# Side-chain preferences of a minibinder against a DUF4178 protein

The target is a bacterial DUF4178 domain-containing protein, possibly represented here by a single domain.

Target sequence: MGTIRLQVIDDSISSDWWKKLVGRFVCIGDELEIRCWKEEVLEIQQASRYGTPSEDGLEVSVKGTVTDALLTELLTEAPADNGEFRKMTKYFSIFIKGKNMHFYSEHYGTELYITGASSDDISFFSKTIAPYEKQLSVCIDQSN

Starting sequence of the 64-residue minibinder: SLRSKEELEEMQKEFDRLKERVANGEFLTKEDKDILHRFYEVEDDPEVKKEIKNFIFEVKRKQQ

Modelled complex:
């Protein structure tokens, strides 16, 4: 089992790799939390279709379950370029917990933390991000 | 919504403080990085937004 840490280090990277990783690691029925800044009214409204919102300081936390509708949105969205910053997703934070696997997307998808990855998952990950090697910083820790 | 002059000045002071901490070799916490992303999102001036974005990626490259 392995742990993957990834940071985007190039502000113009595309989101194709992020979508492929979502498709691999995120499953319908997984536990979901989406977090948005409280000023991100449109994002909160959209996220609230997938769970119950609650205020948490400067953020709103939407907790629910991964549905087909959520996956379809994540895999097909073309997030608006917000000035000089290319986002992989409109959501500030997405936390997904499966039975043995966590998929944590932070800072609009520019940081990833994946735990419980099998050897096959790590192979898929490495192949998926290979075209972007100059735009990403990656650390993979495998256990025996 | 419009922010007061005092709110804008306080945000700039916090941003400058974060820049100084990184220049002094400090690693920013998760909370510090979150606040940088918030500063970017709430900033209206395109030149300041660009400065904040450049700093965010500087931190990402330095503090992997």
């Amino acid at each position: 089992m392995g742990t993957i840490r990834l940071q985007v280090i190039d502000d113009s990277i595309s989101s194709d790799w992020w979508k492929k990783l979502v498709g691999r690691f995120v499953c319908i029925g997984d536990e979901l939390e989406i977090r948005c800044w409280k000023e991100e009214v449109l994002e909160i409204q959209q996220a609230s279709r997938y769970g119950t919102p609650s205020e948490d300081g400067l953020e709103v936390s939407v907790k629910g379950t991964v549905t087909d509708a959520l996956l379809t949105e994540l895999l097909t969205e073309a997030p608006a370029d917000n000035g000089e910053f290319r986002k992989m997703t409109k959501y500030f934070s997405i936390f997904i917990k499966g039975k043995n696997m966590h998929f944590y997307s932070e800072h609009y998808g520019t940081e990833l933390y994946i735990t419980g990855a099998s050897s096959d998952d790590i192979s898929f990950f490495s192949k998926t991000i290979a075209p972007y090697e100059k735009q990403l910083s990656v650390c993979i820790d495998q256990s025996n | 919504s419009l922010r007061s002059k005092e709110e804008l000045e306080e945000m700039q002071k916090e941003f400058d403080r974060l820049k100084e901490r990184v220049a002094n070799g400090e690693f920013l916490t998760k909370e510090d990085k979150d606040i940088l992303h918030r500063f970017y999102e709430v900033e209206d001036d395109p030149e300041v937004k660009k400065e904040i974005k450049n700093f965010i990626f500087e931190v990402k490259r330095k503090q992997q």

The target site combines aromatic residues (W37, F85, F92, H107 and Y108), the Q7–D11 segment and several glutamates, including E39, E40, E84 and E106. Binder helix 2 lies across the aromatic group, while helix 3 runs past target E84 and F85 toward Q7–D11.

All structures and effects described are computed predictions, untested by experiment. Each design is made from the template, the best sequence up to that point, and ranked against it.

## Helices 2 and 3 across the site

Design 1 makes the helix 2 changes R38L and Y40H, and predicted affinity rises. Binder L38 stays against target W37 but gives up the arginine's contact with L58 and salt bridge to E39. Binder H40 keeps the tyrosine's contact with target F85 and also reaches E84, as binder K49 now does. Neither change can be credited alone, and both enter the template.

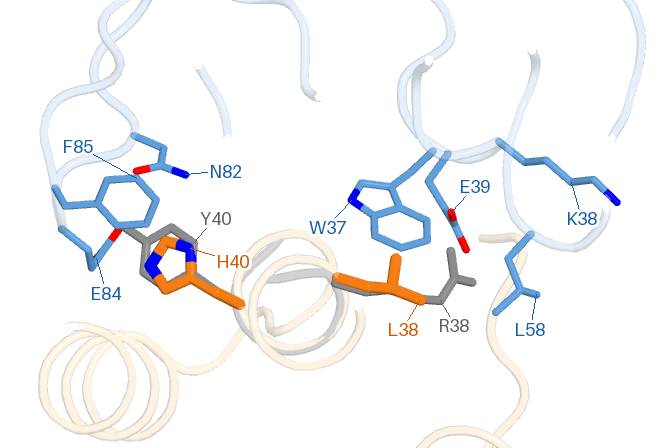
R38L and Y40H near target W37, E39, E84 and F85, with old side chains gray, new ones orange and target residues blue. In every panel, a dashed line is a polar contact in that particular model; the discussion ignores those that don't recur across predictions.

With K30R and K49H, design 2 shows a steep fall in predicted affinity. Binder R30 preserves the salt bridge to target E106, whereas H49 only grazes target N82 and E84, the glutamate on which the lysine rests. Losing a long, positive side chain beside E84 is the likelier cause. The template stays.

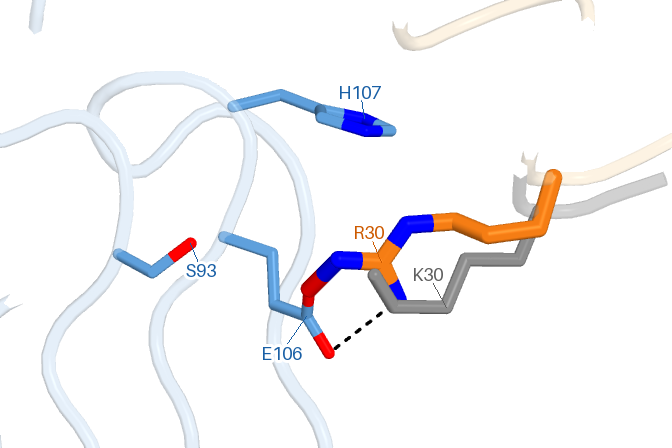
K30R beside target S93, E106 and H107.

Design 3 pairs H37F with K60Y and leaves predicted affinity about level. Binder F37 sits among target F85, F92, H107 and Y108, just as the histidine does. Binder Y60 keeps a hydrogen bond to target T110, adds one to H107 and touches E111. The added contacts bring no clear benefit, and the pair is not adopted.

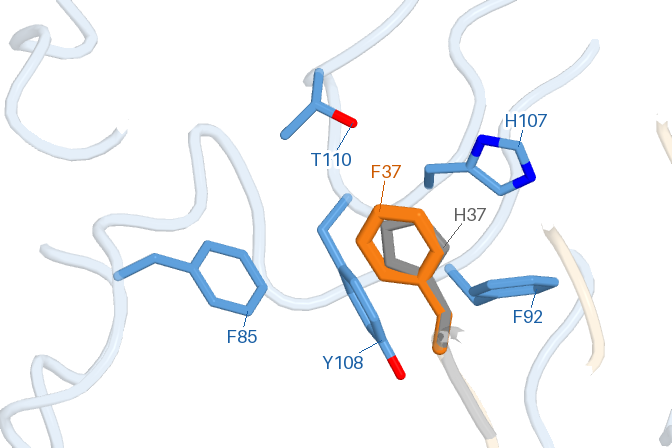
H37F among target F85, F92, H107 and Y108.

Design 4 combines V42N, F57Y and Q63N, and predicted affinity falls sharply. In the template, V42 touches target E39, F57 lies along target V8–D11 and F85, and Q63 brushes target Q7. The variant cannot be placed reliably on the target, so contacts cannot explain the loss or assign it to one change. It is set aside.

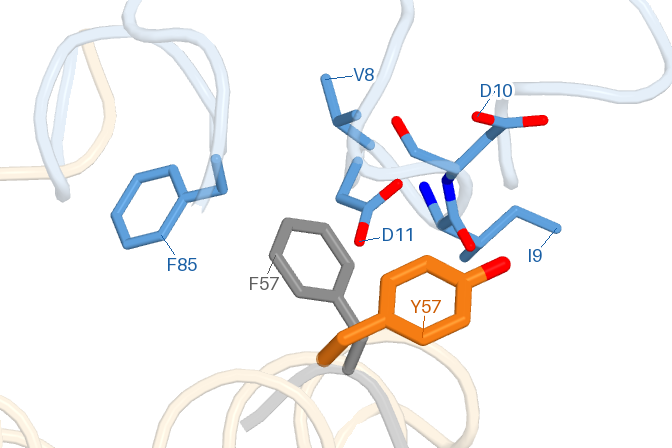
F57Y, with the variant overlaid on the template's pose, beside target V8–D11 and F85.

For design 5, carrying H37F, L38R and E41L, predicted affinity rises. Binder F37 keeps the histidine's aromatic neighbours, and the restored R38 regains target L58 and the salt bridge to E39. Binder L41 rests against target W37 and E40, surrendering the glutamate's links to N82, K87 and Y108 but removing a negative charge next to E40. That relief plausibly helps, although it is not isolated. All three changes are carried forward.

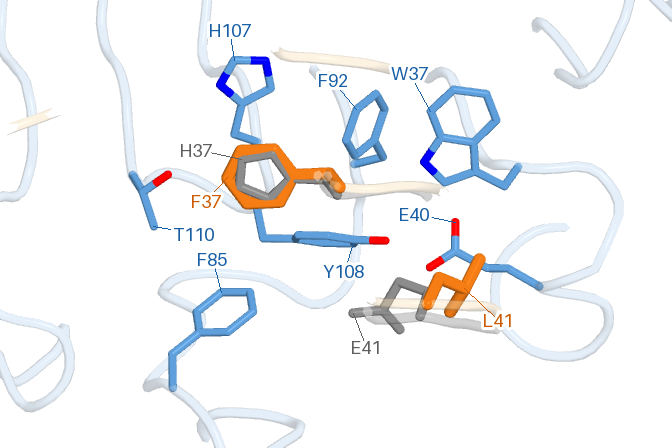
H37F and E41L with target W37, E40, F85, F92 and Y108.

## The aromatic cluster and the V8–D11 segment

Design 6 introduces F37Q, F57L and R61Y; predicted affinity falls. Binder Q37 hydrogen-bonds to target H107 but loses F85 and Y108, while binder L57 retains only target F85. Binder Y61 still touches target I9, without the arginine's hydrogen bond to its backbone. Reduced coverage by the side chains at 37 and 57 is a reasonable explanation, and design 5 remains the template.

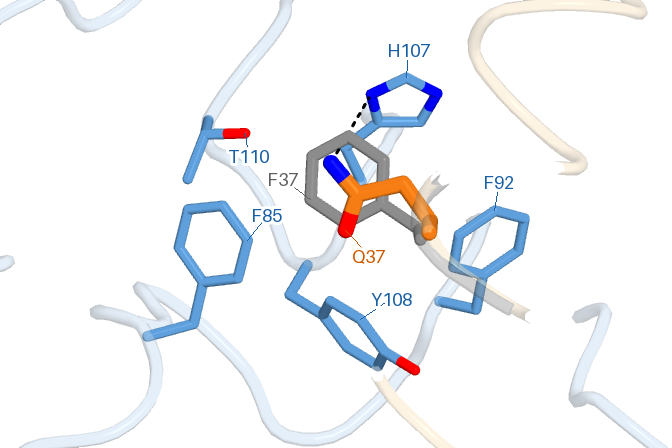
F37Q among target F85, F92, H107 and Y108.

F37D and R38K, in design 7, bring a large fall in predicted affinity. Binder D37 also trades target F85 and Y108 for a hydrogen bond to H107. The new lysine holds target W37 and the E39 salt bridge but misses L58. Placing a carboxylate among aromatic rings is probably costly, since it must shed water. Neither change is kept.

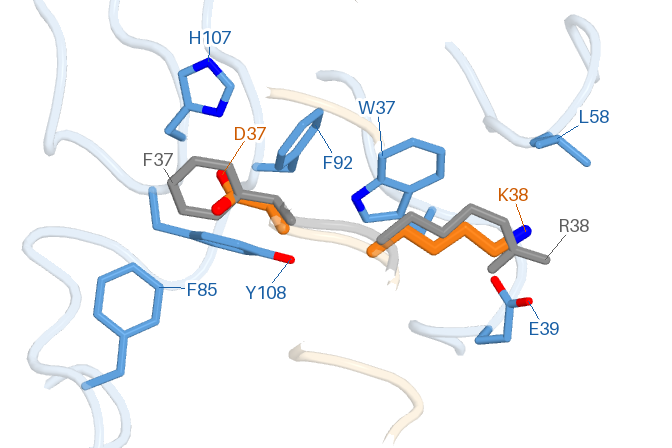
F37D and R38K with target W37, E39, L58, F92 and H107.

Design 8 carries R3V, F57Y and Q64S, and its predicted affinity rises. Binder V3 meets target E39, where the arginine has no stable contact. Binder Y57 covers the same target residues as phenylalanine, and S64 keeps a hydrogen bond to target S137 while reaching Q7. Elsewhere, binder H40 bonds to the target E84 backbone and binder I56 meets F85. The gain may be spread over these adjustments. This becomes the template, suggesting that F57Y alone does not account for the loss in design 4.

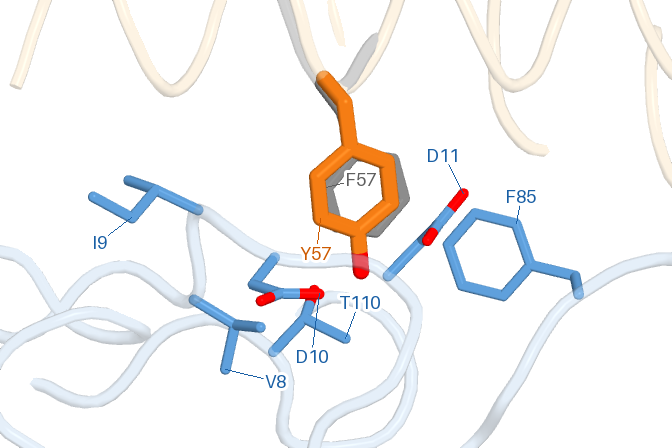
F57Y alongside target V8–D11, F85 and T110.

When design 9 applies F37Y, R38Q and L41K, predicted affinity falls steeply. Binder Y37 keeps the ring contacts and adds a hydrogen bond to target T110, but binder Q38 loses the salt bridge to target E39. Binder K41 pairs with target E40 yet lies close to the positive K87. Either charge at position 41 thus meets a like charge, which may be why leucine suits it. The template is unchanged.

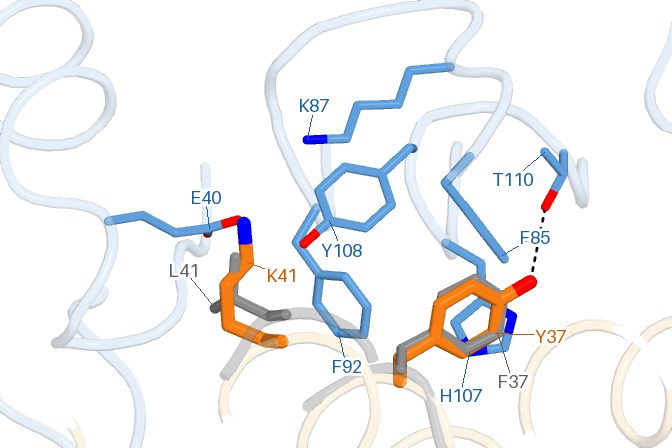
F37Y and L41K with target E40, K87, F92 and T110.

In design 10, with L2H, V3R and F37N, predicted affinity falls. Binder position 2 lets go of target E39, although binder R3 forms a salt bridge to it. Binder N37 reaches target F92 and H107 but not F85 or Y108, again suggesting that a small polar group fills this space poorly. The changes are dropped.

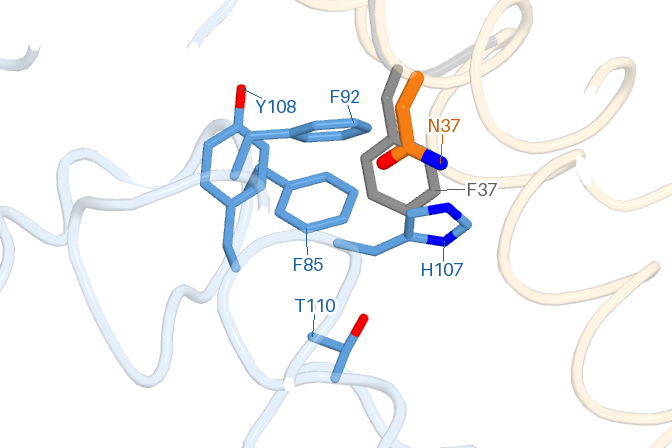
F37N among target F85, F92, H107 and Y108.

Design 11 makes F37I and S64Q, and predicted affinity falls below that of the template, which is retained. Binder I37 touches the same target residues as phenylalanine, while Q64 keeps the hydrogen bond to target S137 but leaves Q7. Binder K60 loses its bonds to target T110. A flat ring may fit the cluster better than a branched chain, though the contacts at 37 do not show this.

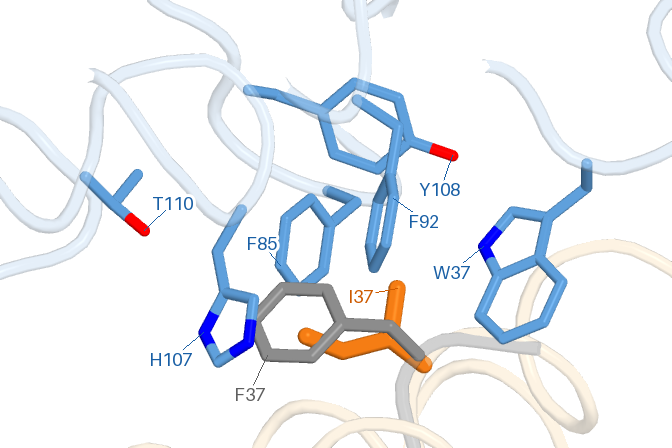
F37I with target W37, F85, F92, H107 and Y108.

L2H, F37Y and Y57I together make design 12, whose predicted affinity falls. Binder H2 stays on target E39, and binder Y37 again adds a hydrogen bond to target T110. Binder I57, however, touches only target D11, leaving V8, I9, D10 and F85. That lost coverage is the most evident liability, though a cost from Y37 cannot be excluded. None is carried forward.

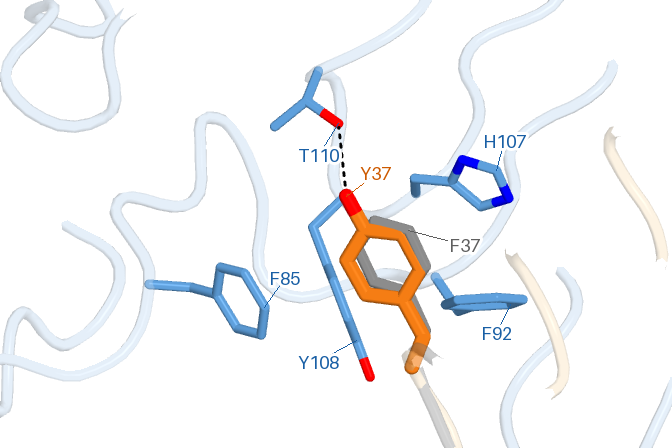
F37Y with target F85, F92, H107, Y108 and T110.

## The acidic rim and the flanks of the cluster

Design 13 introduces D34V and K49N, with a sharp fall in predicted affinity. Binder V34 keeps target W37 but loses F92 and the aspartate's hydrogen bond to H107. Binder N49 has no lasting contact, so the salt bridge to target E84 disappears, and binder H40 also leaves E84. These losses apparently outweigh removing a negative charge near target E59. The template stands.

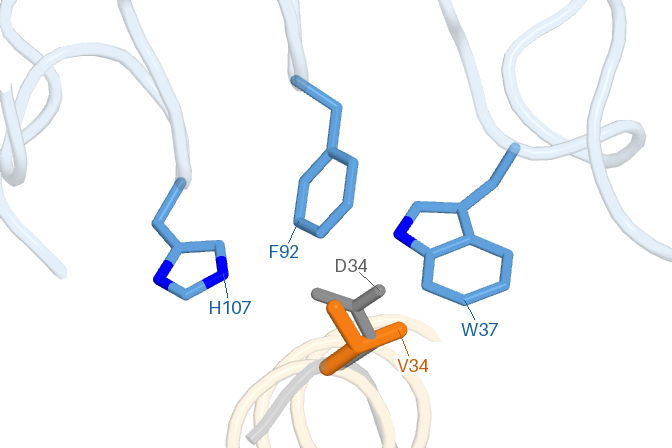
D34V beside target W37, F92 and H107.

With D34I, F37S and K53H in design 14, predicted affinity falls far below the template's. Binder I34 touches target W37 and F92 without bonding to H107, and binder S37 retains only target F92. Binder H53 replaces the salt bridge to target D11 with a hydrogen bond. Each change could contribute, and all are discarded.

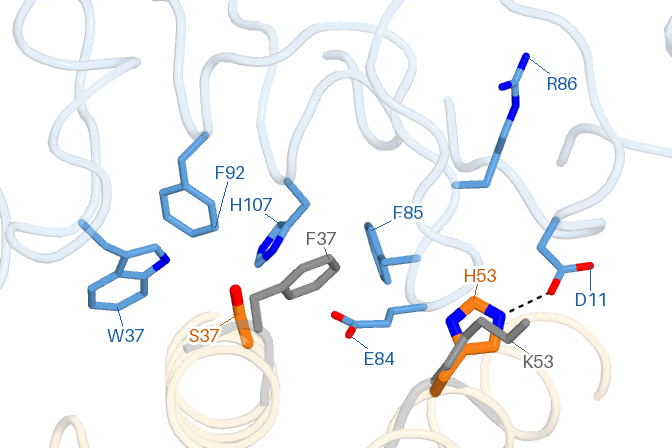
F37S and K53H with target D11, F85, F92 and H107.

Design 15 contains L2N and R61I, and predicted affinity is essentially unchanged. Binder N2 loses steady contact with target E39, while binder I61 stays against target I9 without the backbone hydrogen bond. Both lost interactions appear dispensable here, but the design does not replace the template.

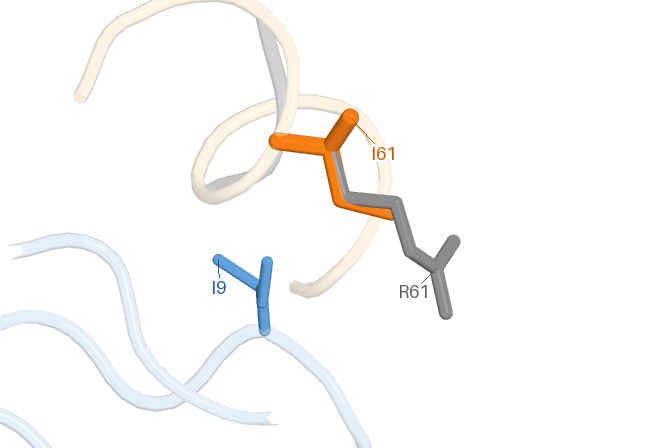
R61I next to target I9.

For design 16, which combines R38Y, Y57R and S64Q, predicted affinity falls. Binder Y38 keeps target W37 and L58, with a hydrogen bond to E39 in place of the salt bridge. Binder R57 pairs with target D11 but abandons the broad surface under the tyrosine, and binder Q64 leaves target Q7. The new charge pair seems insufficient compensation, and the template is kept.

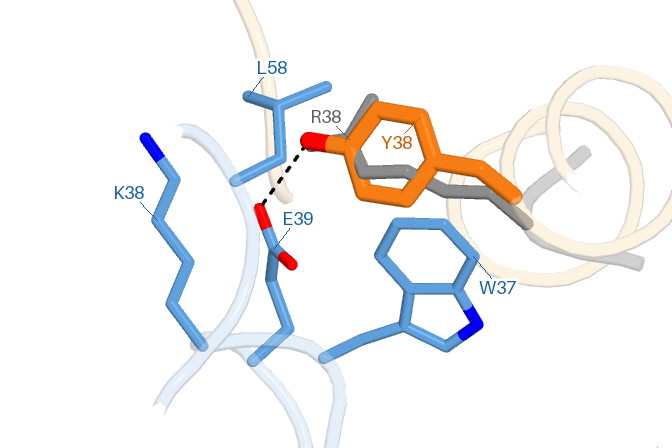
R38Y with target W37, K38, E39 and L58.

Design 17 makes K30H and Y57K; predicted affinity falls, and neither is retained. Binder H30 exchanges the salt bridge to target E106 for a hydrogen bond and contact with E106 and H107. Binder K57 forms a salt bridge to target D11 but loses V8–D10 and F85. As with arginine, charge pairing appears a poor substitute for a ring at 57.

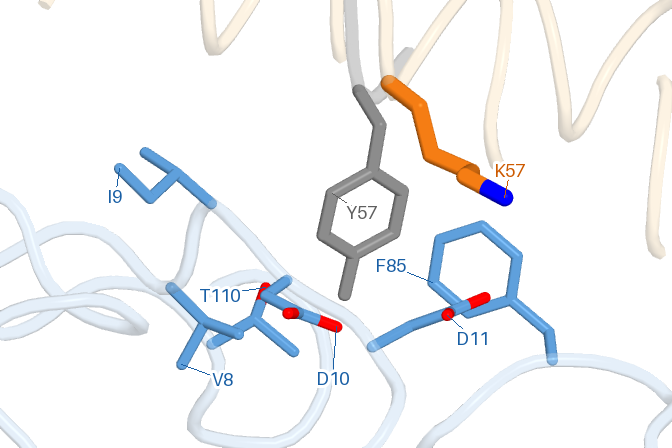
Y57K alongside target V8–D11 and F85.

Under K30R and K60V, in design 18, predicted affinity holds roughly steady, and the template stays. Binder R30 maintains the salt bridge to target E106. Binder V60 trades hydrogen bonds to target Q7 and T110 for close contact with Q7 and I9. The tolerance of K30R here points toward K49H as the main liability in design 2, although the templates differ.

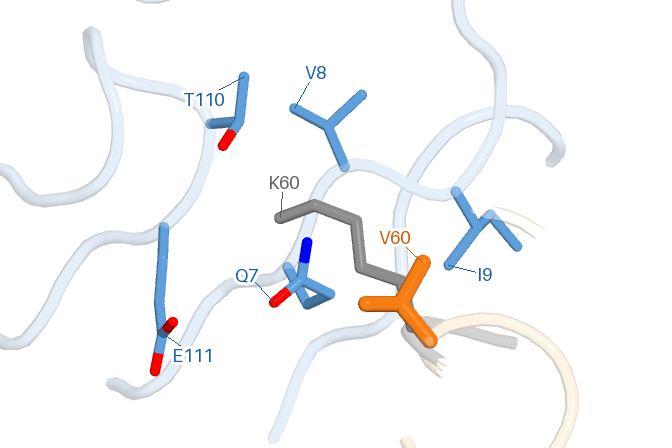
K60V near target Q7, I9, T110 and E111.

## The interface as a whole

Design 8 is the best of the series, with a confidently modelled interface and predicted affinity far above that of the start. It differs from the starting binder by R3V, H37F, Y40H, E41L, F57Y and Q64S.

Final sequence: SLVSKEELEEMQKEFDRLKERVANGEFLTKEDKDILFRFHLVEDDPEVKKEIKNFIYEVKRKQS

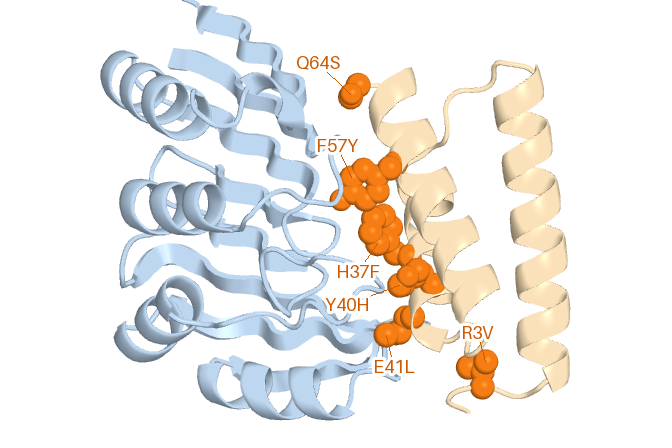
The final complex, with the target pale blue, the binder pale orange and side chains that differ from the start as orange spheres.

Because the changes come in groups, preferences at single positions are inferences. The predictions favor aromatic rings at binder positions 37 and 57: phenylalanine among target F85, F92, H107 and Y108, and tyrosine, or possibly phenylalanine, along target V8–D11. They also favor an uncharged, hydrophobic leucine at 41, beside target W37 and E40.

Around these, the favored binder matches the acidic rim with positive side chains: K49 for target E84, K53 for target D11, lysine or arginine at 30 for target E106, and R38 for target E39, though leucine at 38 also appears in an improved design. Binder D34 and H40 supply hydrogen bonds to target H107 and the E84 backbone, respectively. Binder positions 2, 60 and 61 seem more permissive.

The predictions disfavor small, polar or branched replacements at 37, non-aromatic residues at 57, either charge at 41, aliphatic residues at 34 and shorter neutral ones at 49. At 37 and 57, designs that gain a hydrogen bond or salt bridge at the expense of the ring consistently have lower predicted affinity.